# Mutating a minibinder against a DUF695 domain-containing protein

The target is a DUF695 domain-containing protein from a Bacteroidota bacterium: MLQKLLLSLILLSQPILLQSQEIQTEVEPGRLLNIRFYDAGNIDAIEFKTMIITDVLTNTVIKKVRLEMIFQNELLMQPKINEFDADEIPALRKTCDLILEQVNTQPSDHYVDIIYVCKGGFTLGAFYTPIKQKWTTYIKLNINDPKSTLHIDTDEVLYFKKWVSNFYFRTYIFQKVS

The starting binder is a 77-residue miniprotein: SDFDFDEDEDEDDLEFQDRFLKRMFDFYDQVSDEDLAPRILPRAAVLYRRAMRERRAGRRSDDEILAEAEAELARVV

Folding the sequences together gives this model.
Amino acid sequence: MLQKLLLSLILLSQPILLQSQEIQTEVEPGRLLNIRFYDAGNIDAIEFKTMIITDVLTNTVIKKVRLEMIFQNELLMQPKINEFDADEIPALRKTCDLILEQVNTQPSDHYVDIIYVCKGGFTLGAFYTPIKQKWTTYIKLNINDPKSTLHIDTDEVLYFKKWVSNFYFRTYIFQKVS
Amino acid sequence: SDFDFDEDEDEDDLEFQDRFLKRMFDFYDQVSDEDLAPRILPRAAVLYRRAMRERRAGRRSDDEILAEAEAELARVV
């Protein structure tokens, strides 16, 4: 009774988290940006970095995870890139947990897919193939680019969870009050 | 006052932040994700601001400051 009322109040507080989604500085012309990178990690062909973007003219600061996929490096190919915001990380962390719970189960005799797609298209998921009786975990740099799919193992899911958690905690703990 | 991302941030400050996080991660691994954000992260943020004030005062070593912050967080768990 009282707990259900408190849960409703918690759900009503979510609009505050959506305010950070309206700041999109990456591609707009006429902006003066200071961009810093640190803390690199990688899973197979995907490298991910902390990216801190300061719009010098407005003093707006945005923190993102920068992703770069490296393939066909021999022909001066530019890496493919994507990004996701820190506010996607709670959902990515829950997705990691769900995948880690499910990969040792045989849930059905038909195909199953667990999937989370970030706003920019970065994707984390796992699918079950009944004929192989096997879960396969995957990431996609971008859901709209089928060639950006990598199959990963549970150690890589754990590594990903730890890396994005460190980024999220740094963003939360070390932020300055304006 | 519009540019607020550390007036004097340098490599020593970033190293201290890394050490602070490493001390706090042991608690984060022991607490469920759903309890972490409403209880633990706000307390860690307060403790970080206190630690930086003490660091700027220069009266205590970084090791003493980090150990106190760790002990204070442990009391919340």
């Amino acid at each position: 009774m009282l707990q259900k009322l408190l849960l409703s109040l918690i759900l009503l507080s979510q609009p505050i988290l959506l305010q950070s989604q309206e700041i999109q500085t990456e591609v707009e012309p006429g902006r003066l940006l200071n961009i810093r990178f640190y803390d690199a990690g990688n899973i197979d062909a995907i490298e991910f970095k902390t990216m801190i973007i300061t719009d010098v003219l407005t003093n707006t600061v945005i923190k993102k995870v920068r992703l770069e996929m490296i393939f066909q490096n021999e022909l001066l190919m530019q890496p493919k890139i994507n990004e996701f915001d820190a506010d996607e990380i709670p959902a990515l962390r829950k997705t990691c947990d769900l995948i880690l719970e499910q990969v040792n189960t045989q849930p059905s005799d038909h195909y199953v897919d667990i999937i989370y797609v970030c706003k920019g298209g970065f994707t984390l998921g796992a699918f079950y193939t009944p004929i192989k009786q096997k879960w396969t975990t995957y990431i996609k740099l971008n859901i709209n680019d089928p060639k950006s799919t990598l199959h990963i193992d549970t150690d890589e899911v754990l590594y990903f969870k730890k890396w994005v958690s460190n980024f999220y905690f740094r963003t939360y703990i070390f932020q300055k009050v304006s | 006052s519009d540019f607020d991302f550390d007036e004097d941030e340098d490599e020593d400050d970033l190293e201290f932040q890394d050490r602070f996080l490493k001390r706090m991660f042991d608690f984060y691994d022991q607490v469920s994700d759903e309890d972490l954000a409403p209880r633990i992260l706000p307390r860690a943020a307060v403790l970080y601001r206190r630690a930086m004030r003490e660091r700027r005062a220069g009266r205590r070593s970084d090791d003493e400051i980090l150990a106190e912050a760790e002990a204070e967080l442990a009391r919340v768990v």

The site centers on a helical stretch of the target, where Y168, F169, Y172, I173 and F174 offer a largely hydrophobic surface beside the polar N166 and charged R170. The binder lays two helices against it, while their connecting loop reaches toward the target's R93 and K94. Below, residue numbers above 77 belong to the target and all others to the binder.

All structures and effects here come from computational prediction, and real binding may differ. Each round tests one mutation in the parent sequence, the best design up to that point.

## Round 1: Q17L

Q17L is predicted to be strongly deleterious. In the binder's first helix, Q17 hydrogen bonds to the target's R170 and rests against F174. Leucine cannot make that bond, which may matter, but the mutant has no reliably modelled position on the target, so the cause is uncertain. Q17 stays.

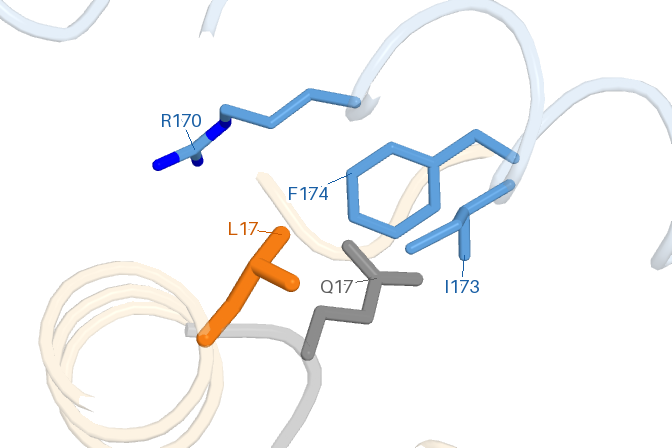
Q17L near the target's R170, I173 and F174, with the old side chain in gray, the new one in orange and target residues in blue. Only one of the repeated predictions is pictured each time, with dashes for its possible hydrogen bonds; only those that persist from model to model count as bonds in the text.

## Round 2: F20Y

F20Y is predicted to be neutral. Either ring at this first-helix position lies against the target's I173 and F174, and the added hydroxyl appears to be tolerated without contributing. The parent sequence keeps F20.

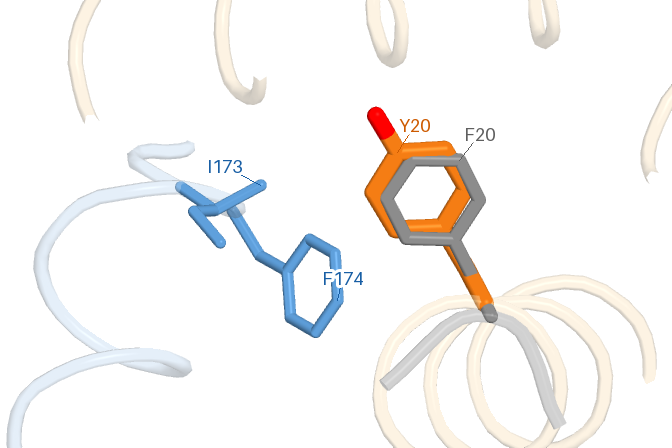
F20Y beside the target's I173 and F174.

## Round 3: L36Y

With L36Y, predicted binding is much weaker. L36 reaches from the connecting loop to the target's F169, whereas the tyrosine mutant cannot be placed with confidence. A larger, more polar side chain may fit this spot poorly, and leucine is retained.

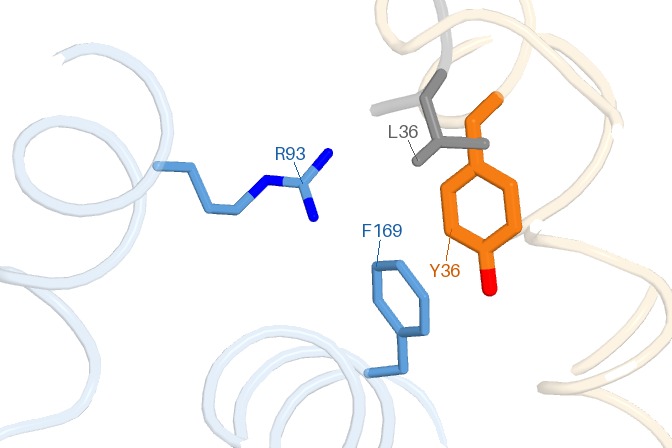
L36Y with the target's R93 and F169.

## Round 4: L21H

L21H leaves predicted binding essentially unchanged. L21, in the first helix, meets the target's F169, R170 and F174. Histidine keeps these partners and adds a hydrogen bond to N166 as the binder shifts. The new bond may only offset the cost of burying a more polar group, and L21 stays.

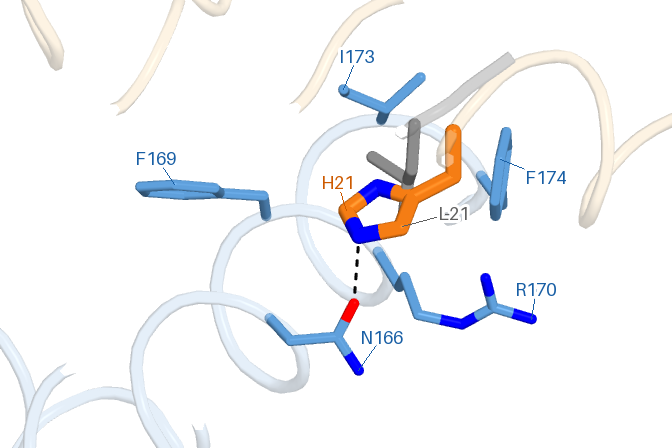
L21H among the target's N166, F169, R170, I173 and F174.

## Round 5: P42W

P42W is computed to be unfavorable. P42, in the second helix, sits against the target's Y172. Tryptophan could in principle stack with a tyrosine, but no dependable arrangement of the complex emerges. Its bulk may be hard to accommodate, and the mutation is dropped.

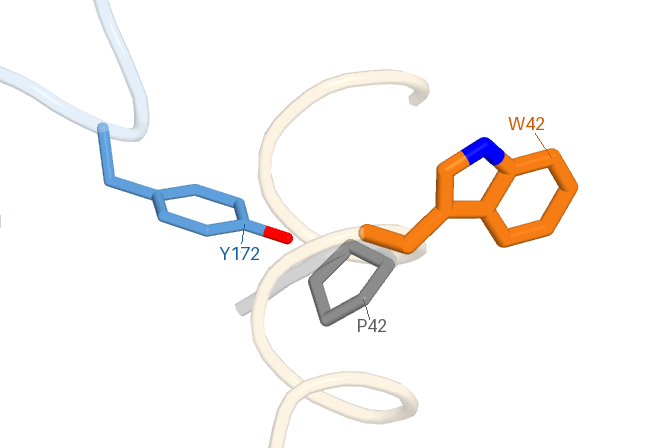
P42W near the target's Y172, with the mutant overlaid on the earlier design's pose.

## Round 6: Y28F

Y28F is predicted to boost binding greatly. The first-helix ring contacts the target's F169 and I173 both before and after, and the backbone of binder A37 gains a hydrogen bond to Y172. Only a hydroxyl has been removed. Burying such a group without a partner is costly, so phenylalanine plausibly settles better on this nonpolar surface. The mutant becomes the parent sequence.

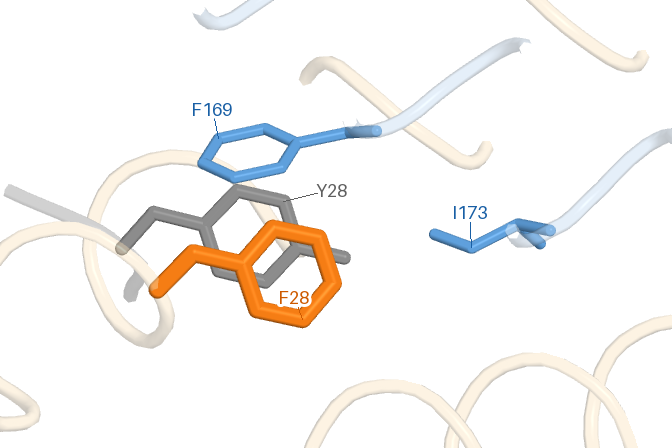
Y28F against the target's F169 and I173.

## Round 7: Y48R

Predicted binding is sharply reduced by Y48R. Y48, in the second helix, covers the target's I173 and F174. Arginine still touches both and hydrogen bonds to the I173 backbone, but the binder moves. Although F3 gains contact with R170, F20 leaves F174, and both the A37–Y172 hydrogen bond and an E9–K176 salt bridge disappear. A flexible, charged chain seems a poor substitute for a ring here, so Y48 remains.

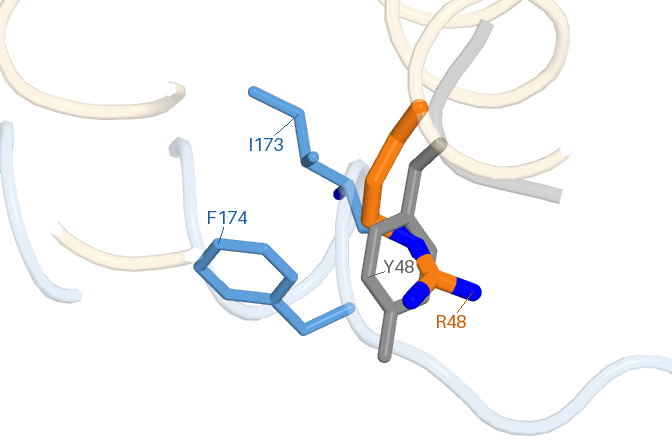
Y48R beside the target's I173 and F174.

## Round 8: F28L

F28L is computed to be highly unfavorable. Leucine keeps the target's F169 but no longer reaches I173. The binder shifts, bringing A45 to I173 while losing the F25–N166 contact and the E9–K176 salt bridge. Together with round 6, this suggests that position 28 needs both the reach of a ring and a nonpolar tip. F28 is kept.

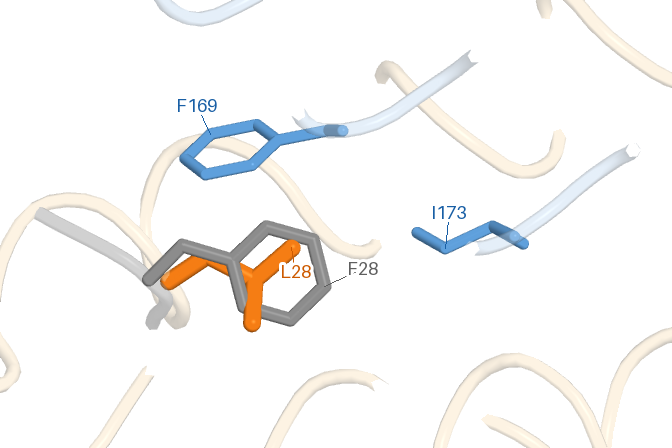
F28L with the target's F169 and I173.

## Round 9: D29F

D29F is predicted to be beneficial. D29, late in the first helix, forms a salt bridge with the target's R93. Phenylalanine gives that up and nestles among L158, K161, K162 and S165. Elsewhere, R49 gains contact with V177 and the E9–K176 salt bridge is lost.

Lysines have long hydrocarbon stems, so a patch that looks charged can still cradle a ring. That burial probably outweighs salt bridges, which are often worth little when exposed to water. The parent sequence now carries F28 and F29.

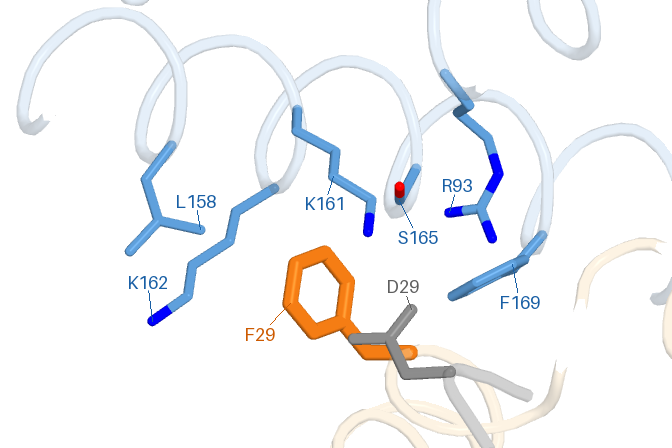
D29F with the target's R93, L158, K161, K162, S165 and F169.

## Round 10: D4P

D4P is computed to be neutral. Position 4 lies in the binder's acidic N-terminal tail. It touches the target's K176 in the starting design, but neither the current aspartate nor the proline makes a persistent contact, which likely explains the indifference. D4 stays.

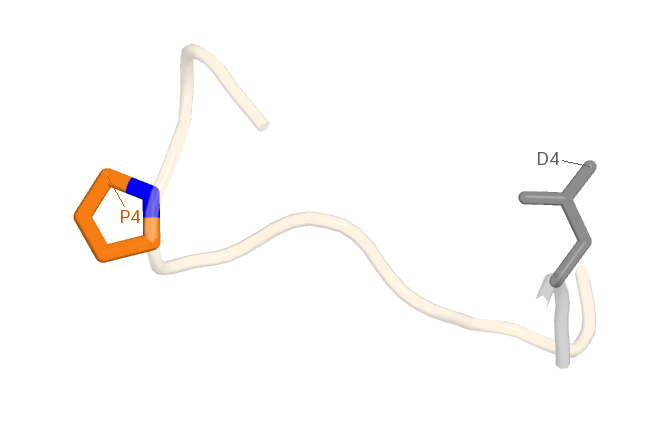
D4P, with the old binder overlaid on the new pose and no target residue near enough to show.

## Round 11: M24L

After M24L, predicted binding is about the same. Neither side chain at this first-helix position engages the target consistently. Nearby F20 picks up contact with I173, to no evident advantage, and the parent sequence retains M24.

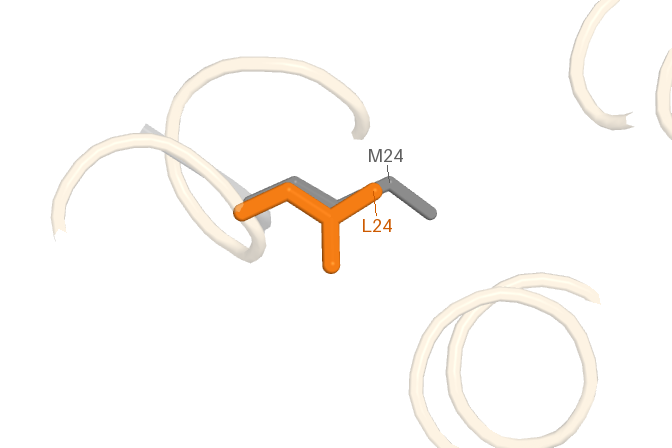
M24L, with no target residue close enough to be drawn.

## Round 12: P42K

P42K is predicted to diminish binding severely. Lysine only grazes the target's Y172, and the binder repositions. M24 meets F169 and F28 trades I173 for R93 and S165, while F29 loses L158 and the D33–R93 salt bridge breaks. Proline's compact contact may help set the position of the whole binder, and it is kept.

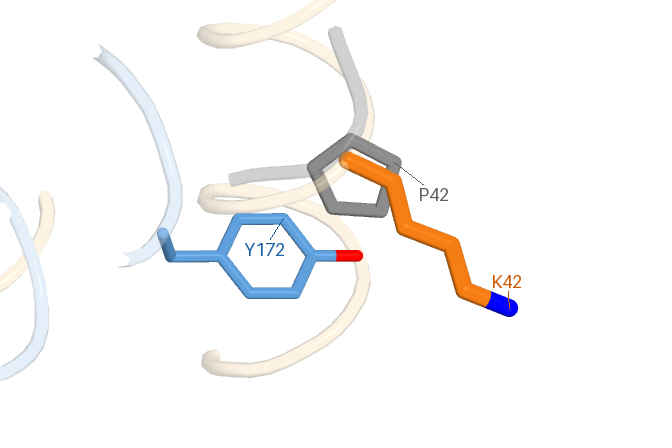
P42K next to the target's Y172.

## Round 13: L41A

Predicted binding is far weaker with L41A. From the second helix, L41 fits among the target's Y168, F169, Y172 and I173. The alanine mutant yields no trustworthy model of the complex, probably because a methyl group leaves this hydrophobic hollow unfilled. L41 remains.

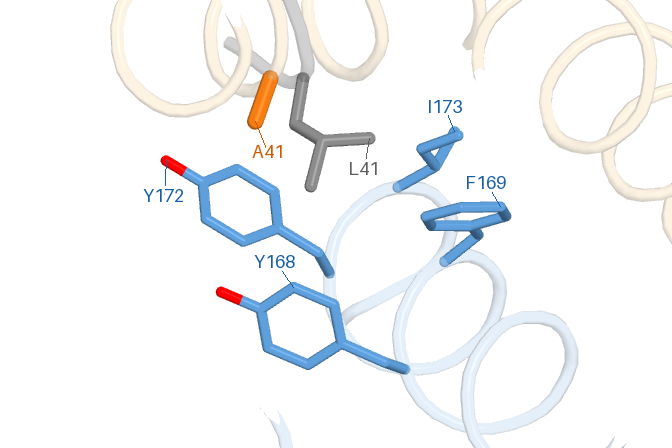
L41A among the target's Y168, F169, Y172 and I173, with the mutant overlaid on the earlier design's pose.

## Round 14: F29Y

F29Y is predicted to be deleterious. Tyrosine loses the target's L158 and merely brushes K161, K162, S165 and F169, although F20 gains contact with I173. The hydroxyl may keep the ring from seating fully, which fits the preference for phenylalanine over aspartate as well. F29 is retained.

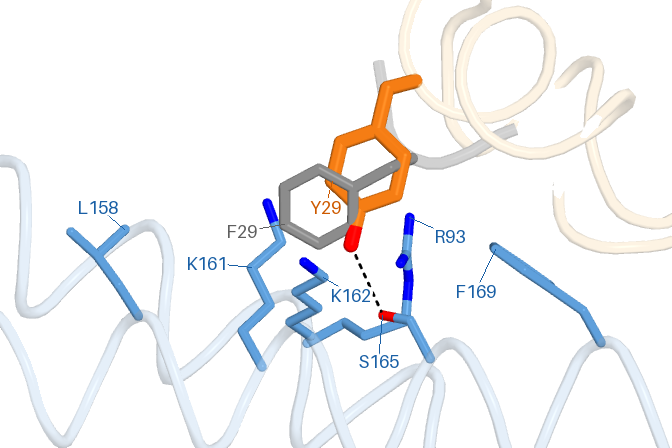
F29Y with the target's R93, L158, K161, K162, S165 and F169.

## Round 15: P42R

P42R is predicted to diminish binding markedly. Arginine fails to hold proline's contact with the target's Y172, and the F29–S165 and L36–F169 contacts also vanish. As with lysine, the disturbance spreads well beyond the mutated residue. The parent sequence is unchanged.

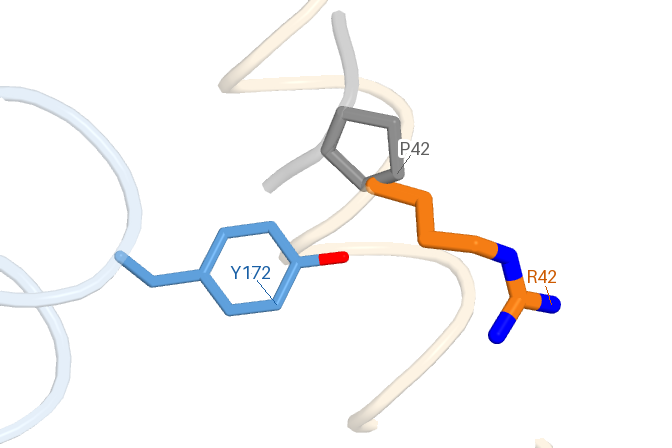
P42R near the target's Y172.

## Round 16: P42I

P42I is computed to be strongly unfavorable. Isoleucine has no lasting contact with the target, and the binder shifts. M24 reaches F169, while F28 leaves I173 for S165 and a backbone hydrogen bond to R93. F20 also loses F174, and F29 loses S165.

Aromatic, charged and aliphatic replacements have all fared worse at position 42, so charge alone cannot be the explanation. Proline's small ring and constrained backbone probably shape this part of the helix to fit Y172. P42 stays.

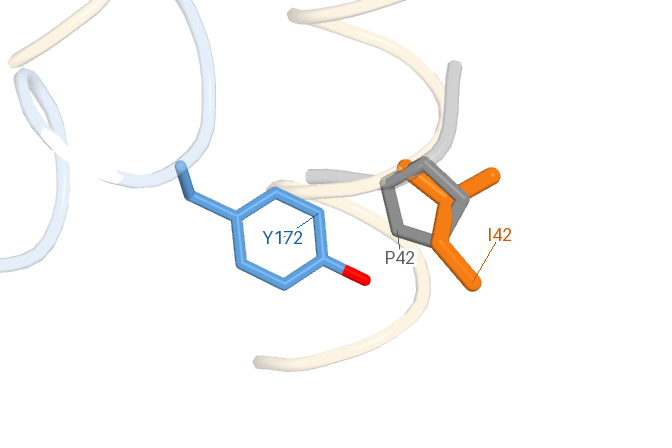
P42I near the target's Y172.

## The resulting design

The best design carries Y28F and D29F: SDFDFDEDEDEDDLEFQDRFLKRMFDFFFQVSDEDLAPRILPRAAVLYRRAMRERRAGRRSDDEILAEAEAELARVV

Its predicted binding is much stronger than that of the starting binder, and its interface is modelled with confidence.

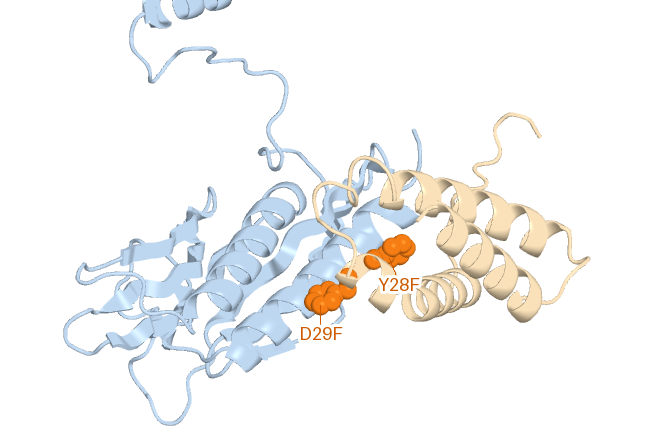
The final complex, with the target in pale blue, the binder in pale orange and the side chains that differ from the start as orange spheres.

## What this target wants

The predictions favor hydrophobic coverage of the target's F169, Y172, I173 and F174, extended toward L158 and the stems of K161 and K162. Phenylalanine is preferred at binder position 28, spanning F169 and I173, and at 29, filling the lysine-lined patch. Leucine suits 36 and 41, proline suits 42 beside Y172, and tyrosine suits 48 over I173 and F174.

Around this core, glutamine is favored over leucine at 17, although its hydrogen bond to R170 is absent from the final model. D18 and D33 pair with R170 and R93, and F25 lies along the target helix, but these positions are untested. Positions 4, 20, 21 and 24 tolerate the one substitution tried at each.

The predictions argue against hydroxyl-bearing rings at 28, 29 and 36, smaller side chains at 28 and 41, arginine at 48, and replacing P42. They also give little reason to chase an extra hydrogen bond or preserve a surface salt bridge at the expense of a well-seated nonpolar side chain.